# Nanobody variants against the nickel metallochaperone HypA

Target, bacterial hydrogenase maturation nickel metallochaperone HypA: MHESAMMKNLVRQIDDVATREGAKSVVSISVWLGALSHFTPEHFVEHFREDAKGSLAEGAEVKFEVSNDTQDPKAQDAVLVAVEVSED

Starting nanobody (VHH): QVQLQESGGGLVQAGGSLRLSCAASGSRLIVFPMTWYRQAPGKQREWVATMIGGYSISYASSVEGRFTLSRDNAKNTVYLQMNSLKPEDTAVYYCNLSLFGEDYWGQGTQVTVSS

Computed backbone of the complex, before any changes:
Amino acid sequence: MHESAMMKNLVRQIDDVATREGAKSVVSISVWLGALSHFTPEHFVEHFREDAKGSLAEGAEVKFEVSNDTQDPKAQDAVLVAVEVSED
Amino acid sequence: QVQLQESGGGLVQAGGSLRLSCAASGSRLIVFPMTWYRQAPGKQREWVATMIGGYSISYASSVEGRFTLSRDNAKNTVYLQMNSLKPEDTAVYYCNLSLFGEDYWGQGTQVTVSS
Repeated sequence: MHESAMMKNLVRQIDDVATREGAKSVVSISVWLGALSHFTPEHFVEHFREDAKGSLAEGAEVKFEVSNDTQDPKAQDAVLVAVEVSED
Repeated sequence: QVQLQESGGGLVQAGGSLRLSCAASGSRLIVFPMTWYRQAPGKQREWVATMIGGYSISYASSVEGRFTLSRDNAKNTVYLQMNSLKPEDTAVYYCNLSLFGEDYWGQGTQVTVSS
């Protein structure tokens, strides 16, 4: 539930940025997963692919860094750290 | 390969302002992490400010309130606006992009603040 809202906001953010920059598609996104985020890479991709349908982010590769530090201030977050685009 | 180029350094009186630029080339990244460091003569390199993602920005306590990061994605450039400059801000300023084990540095730009 909280994870679904976070994913929708993340996809909207990606789509908005890519649109403003005139991109034709998003090639990849890079995500840092906090140790307490409730996402594994596989679960993140499943939610991302569903929510990205119909957006410029559809079909984007998702790259991960997974933290094991439960004391990190962002441990409960999934943080978007990079977006790579194409203008084909 | 990503290449970084800093610019905008120079000599300024205390209380003055400068805007540093870090332009990234060789990549189609429109959102990417960017960190500023500085190094004064005879001192260790000091973290100044970091931008991660579209809106995650943090500053060292010594510059918070005086320095502001911003980004121009069309130019693939991050800016460091430095206001209310002090002599202790004198240093070579470096930009750095570190992404999943890849680490890119510019050559640095000199900032000198006279009293």

The site spans a target helix bearing Gln13, Val17 and Glu21 and strands bearing Ser30, Lys63 to Glu65 and Val79 to Val85. The binder's CDR1 makes backbone hydrogen bonds to Val83 and Val85, while CDR2 reaches the helix and CDR3 meets the strands. Numbering is sequential along each chain, not an antibody scheme. All structures and binding effects here are computed predictions, not measurements.

## The three binder loops

The first variant is I52L/Y55G, in CDR2. Binder Ile52 grazes target Val79 and Val81, and Tyr55 rests against target Gln13. The predicted effect is much weaker affinity than the starting design's. No reliable pose emerges. Glycine removes the ring and loosens the backbone, which may unsettle the loop, though leucine could also contribute.

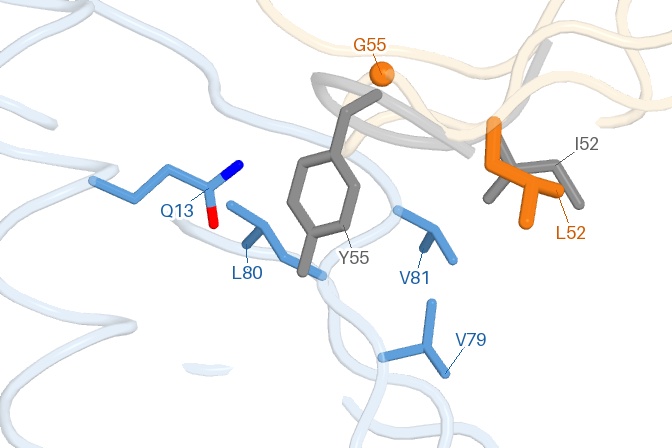
I52L/Y55G laid onto the earlier pose near target Gln13, Val79 and Val81, with old side chains gray, new ones orange and target residues blue. In every panel, a dashed line is a polar contact in that particular model; the description keeps to bonds found in a majority of the models.

L29V/G54L/F100Y touches every loop. Binder Leu29 lies against target Glu84, Gly54 has no lasting contact, and Phe100 covers target Ser30, Lys63, Phe64 and Glu65. Seemingly, this variant's modeled affinity is lower than the starting design's. Its placement is uncertain, and no single mutation can be blamed.

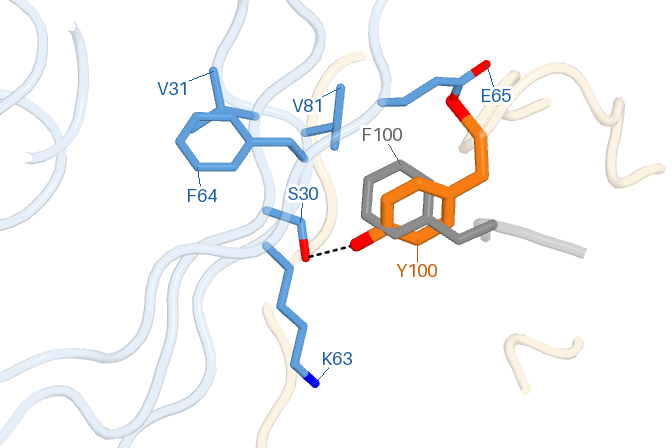
F100Y near target Ser30, Lys63, Phe64 and Glu65.

V31W/F32Y alters the middle of CDR1. Binder Val31 contacts target Ala82 and Val83, bonding to the latter's backbone, while Phe32 brushes Val81 and Ala82. Per the model, the pair probably leaves recognition of the target about intact. Trp31 gives up the backbone bond and lies against target Gln13, Val17 and Leu80, while Tyr32 stays peripheral. Binder Ser27 gains a hydrogen bond to target Glu84. Gains and losses may cancel, and the starting design stays.

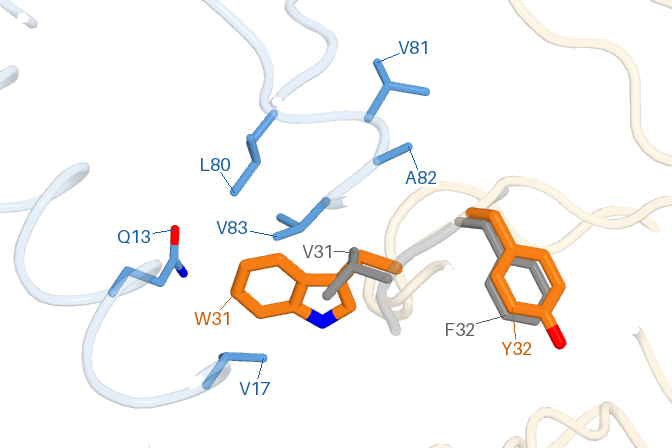
V31W/F32Y near target Gln13, Val17 and Leu80 to Val83.

## CDR3 and the neighboring loops

F100N replaces only the binder ring that covers target Ser30 and Lys63 to Glu65. Next to the starting design, this variant is predicted to bind far better. Asn100 hydrogen-bonds to Ser30 and keeps contact with Lys63. A small, neutral amide probably suits this largely polar patch better than a hydrophobic ring. F100N becomes the best design so far.

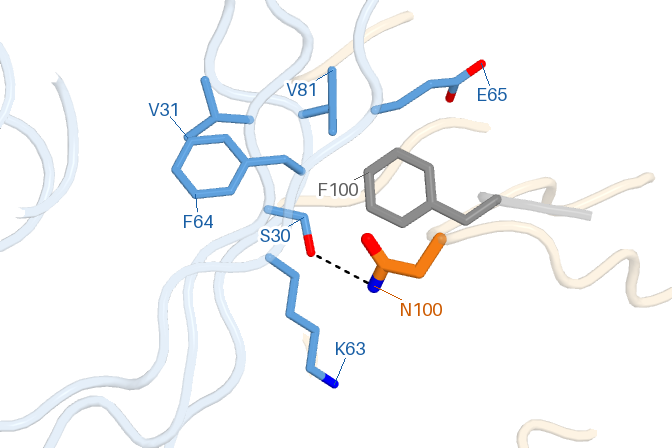
F100N near target Ser30, Lys63, Phe64 and Glu65.

V31W/F32L is built on that design, where binder Val31 still bonds to target Val83 and Phe32 skims Val81 and Ala82. The pair sharply weakens predicted affinity. Trp31 again trades the backbone bond for Gln13, Val17 and Leu80, and Leu32 makes no persistent contact. An aromatic ring at 32 may matter, but the comparison with V31W/F32Y is imperfect because position 100 also differs.

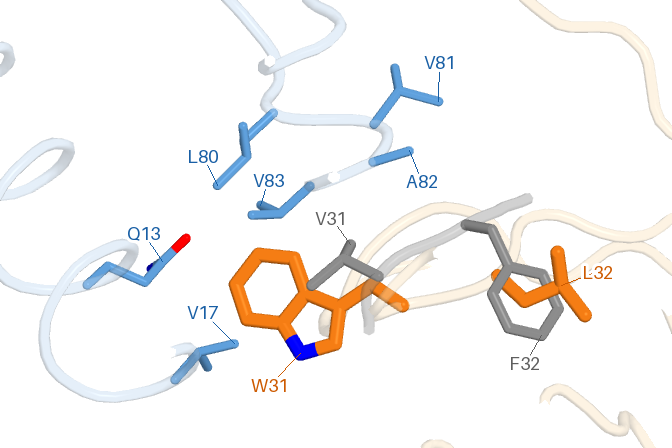
V31W/F32L near target Gln13, Val17 and Leu80 to Val83.

Y55M/N100D changes binder Tyr55, now only grazing target Gln13, and Asn100, the partner of target Ser30. Computed affinity appears far lower than for the best design so far, and the model cannot settle on a pose. Aspartate lacks the amide's hydrogen-bond donor and brings negative charge near target Glu65, a plausible cost that cannot be separated from losing Tyr55.

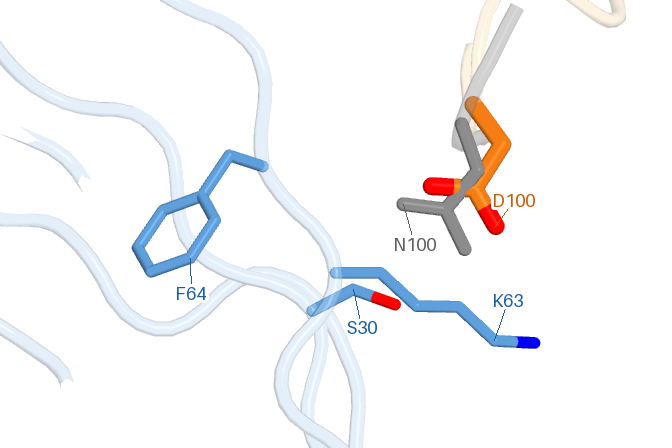
N100D near target Ser30, Lys63 and Phe64.

## CDR1 and CDR2 side chains

L29F/I30L swaps adjacent hydrophobic residues. Binder Leu29 touches target Glu84, while Ile30 sits among Val17, Ala18, Glu21, Val83 and Val85 and bonds to the Val83 backbone. Per the model, the pair probably impairs recognition. Both new residues keep the same partners, and binder Ser27 adds a hydrogen bond to Glu84, so contacts do not explain the decline.

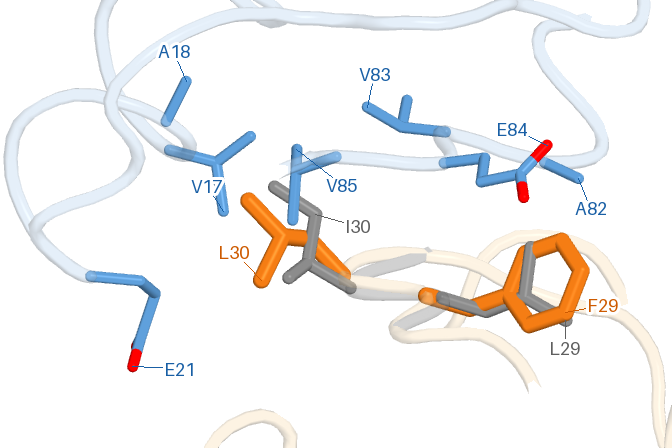
L29F/I30L near target Val17, Glu21 and Val83 to Val85.

I52F enlarges a binder side chain that only just reaches target Val79. Next to the best design so far, the variant is expected to bind worse. Phe52 meets target Trp32, Lys74 and Val79, and binder Phe32 gains contacts with Leu80 and Val81. However, binder Arg28 loses a salt bridge to target Glu21, and Ile30 loses side-chain contact with Ala18 and Val83. The larger ring may win local contacts at the expense of CDR1's fit.

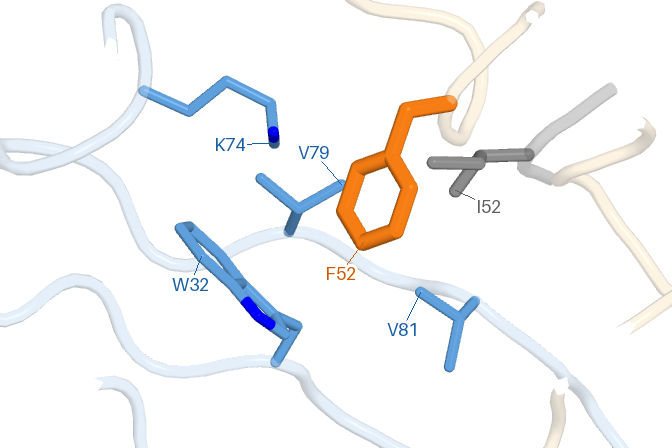
I52F near target Trp32, Lys74, Val79 and Val81.

Y55N alone tests the binder tyrosine that brushes target Gln13. Predicted affinity weakens greatly, and no dependable pose remains. So light a contact hardly explains this; in this particular design, the ring may help hold CDR2 in shape.

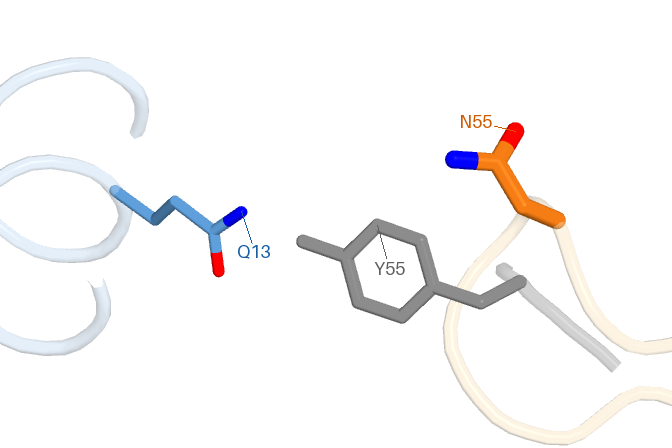
Y55N laid onto the earlier pose near target Gln13.

## The start of CDR1 and the CDR2 flank

R28Y replaces binder Arg28, which forms a salt bridge with target Glu21 and both touches Val85 and bonds to its backbone. The variant's modeled affinity seems far lower than that of the best design so far. Its position on the target is unresolved. Tyrosine cannot form the salt bridge, on which this design's pose may depend.

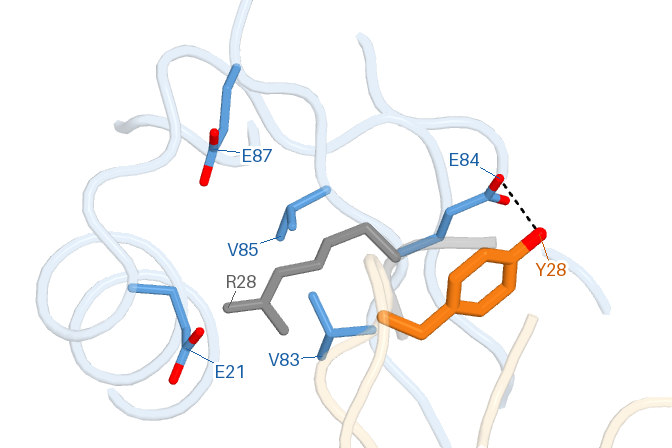
R28Y near target Glu21, Val85 and Glu87.

R28E/L29M/I52A reverses that charge and also changes binder Leu29, against target Glu84, and Ile52, at the edge of Val79. Per the model, recognition is probably severely impaired. The pose shifts: Glu28 disengages, Met29 meets target Glu87, Ala52 skims Leu80 and Val81, and binder Ile30 loses side-chain contact with Ala18, Val83 and Val85. Repulsion from the target's glutamates is plausible, though not isolated here.

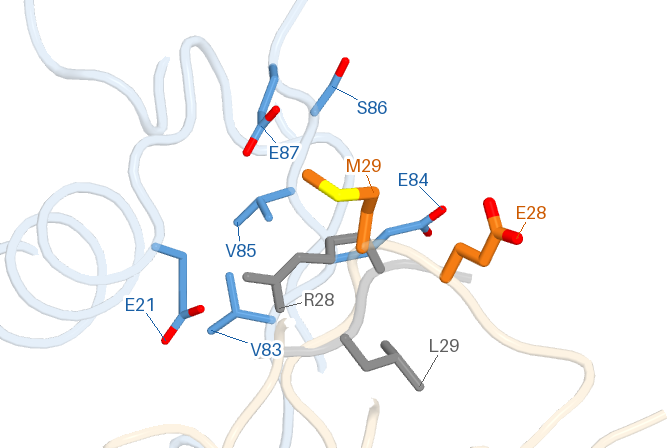
R28E/L29M near target Glu21, Glu84, Val85 and Glu87.

R28A trims the binder side chain that reaches target Glu21 and Val85 to a methyl group. Next to the best design so far, it is predicted to bind far worse, with no trustworthy pose. Since small and large replacements both fare poorly, lost arginine interactions seem a likelier cause than crowding in this background.

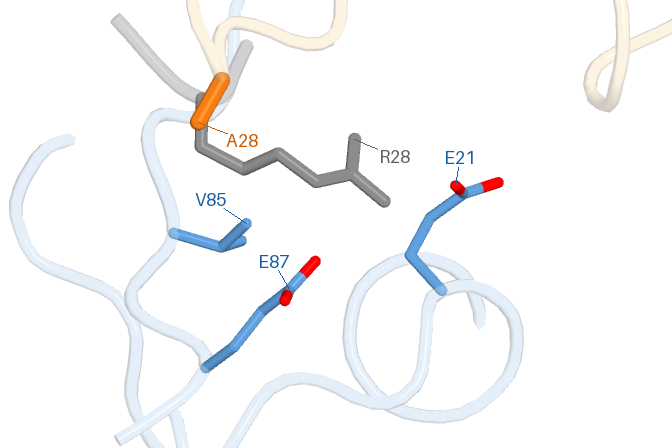
R28A near target Glu21, Val85 and Glu87.

S56R changes a CDR2 serine with no regular target contact. The mutation strongly weakens computed affinity and leaves the binding mode undefined. Contacts offer no explanation, although a long, positive side chain might be unwelcome near target Lys74. The F100N design remains the best so far.

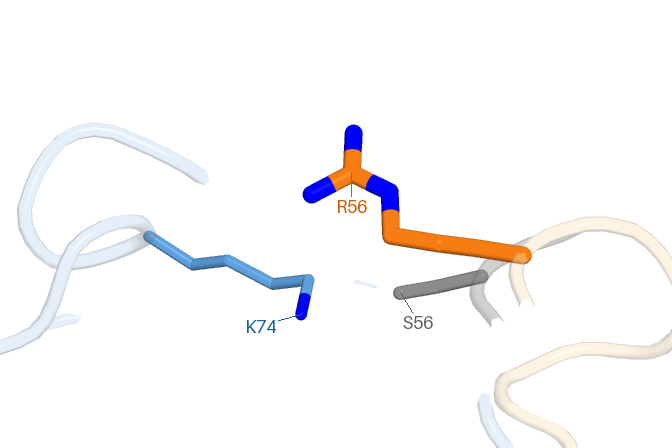
S56R laid onto the earlier pose near target Lys74.

## The strand edge and its surroundings

P33S/Y55N/S98R spans all three loops. Binder Pro33 rests on target Val81, Tyr55 grazes Gln13, and Ser98 has no stable partner. Seemingly, the variant's predicted affinity is higher, making it the best design so far. Ser33 keeps the Val81 contact and hydrogen-bonds to the backbones of Leu80 and Val81, while Arg98 forms a salt bridge with target Glu65. Asn55 does not engage.

CDR1 also rearranges: binder Phe32 gains target Gln13 and Val17, while Ile30 loses side-chain contact with Ala18 and Val83, and Val31 with Ala82. Unlike proline, serine has a backbone NH to offer a strand. This bonding and the salt bridge may offset Y55N, which was costly alone, but neither is tested separately.

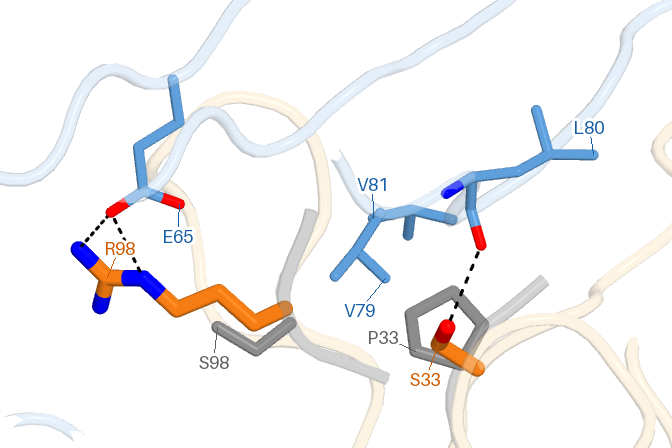
P33S/S98R near target Glu65 and Val79 to Val81, with the old binder laid onto the new pose.

I30T/F32N makes two CDR1 residues polar. Binder Ile30 contacts target Val17, Glu21 and Val85, and Phe32 now lies among Gln13, Val17, Leu80, Ala82 and Val83. Per the model, the pair probably impairs recognition severely. Both positions keep their backbone bonds; Thr30 adds a hydrogen bond to Glu21, and Asn32 bonds to Gln13 and the Leu80 backbone. Yet hydrophobic coverage shrinks, and binder Gly53 loses its bond to Gln13. Polar bonds apparently cannot replace nonpolar bulk between helix and strand.

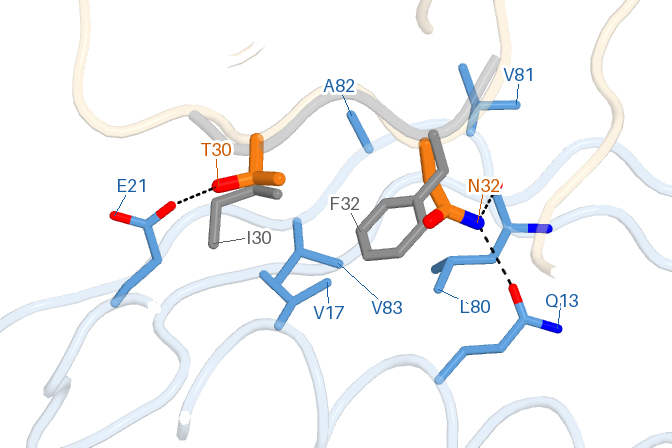
I30T/F32N near target Gln13, Val17, Glu21 and Leu80 to Val83.

R28G/S58D removes the side chain of binder Arg28, now touching target Val85 and salt-bridged to Glu87, and changes Ser58, which has no consistent contact. Next to the best design so far, this variant is predicted to bind better, and it is carried forward. Gly28 retains the backbone bond to Val85, and Asp58 stays off the target. Binder Ile30 regains side-chain contact with Val83, while Leu29 loses Ala82 and Glu84. With Ser33 and Arg98 present, Arg28 may be dispensable and glycine may let CDR1 settle, though Asp58 could contribute indirectly.

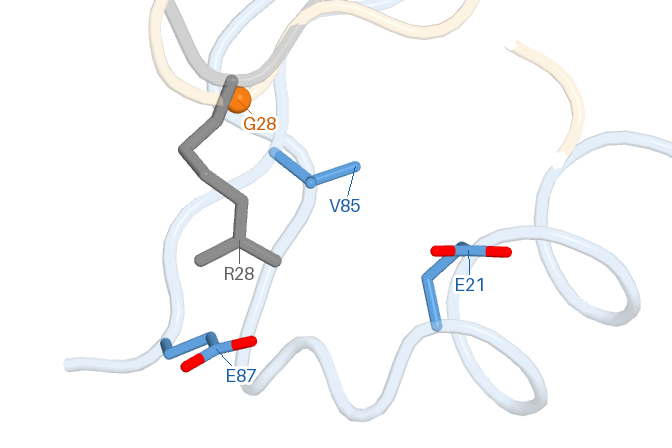
R28G near target Glu21, Val85 and Glu87.

## The whole interface

The overall best design carries R28G/P33S/Y55N/S58D/S98R/N100 in place of the starting residues, the last from F100N. It has a confidently modeled interface and is predicted to bind far better than the start.

Final nanobody: QVQLQESGGGLVQAGGSLRLSCAASGSGLIVFSMTWYRQAPGKQREWVATMIGGNSIDYASSVEGRFTLSRDNAKNTVYLQMNSLKPEDTAVYYCNLRLNGEDYWGQGTQVTVSS

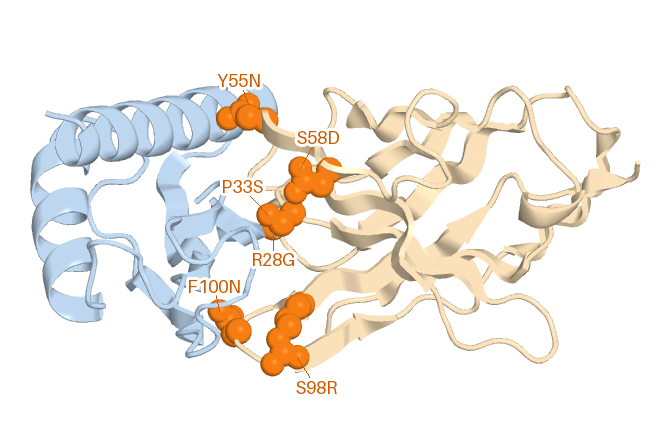
The final complex, with the target pale blue, the binder pale orange and side chains that differ from the start as orange spheres.

The predictions favor a CDR1 whose backbone pairs with the target strand: binder Gly28 with Val85, Ile30 with Val83, and Phe32 and Ser33 with Val81. They favor hydrophobic side chains between that strand and the helix, with isoleucine at 30 and an aromatic ring at 32. In CDR2, the moderately sized Ile52 meets target Lys74 and Val79, and the Gly53 backbone bonds to Gln13. CDR3 does best with polar chemistry: a neutral amide at 100 for target Ser30, and a positive side chain at 98 for Glu65, which the Gly101 backbone also engages.

The predictions disfavor making 30 and 32 polar together, phenylalanine at 52 or 100, and arginine at 56. Replacing Arg28 or Tyr55 calls for caution, since each is tolerated only alongside other mutations, in designs that contain Ser33 and Arg98.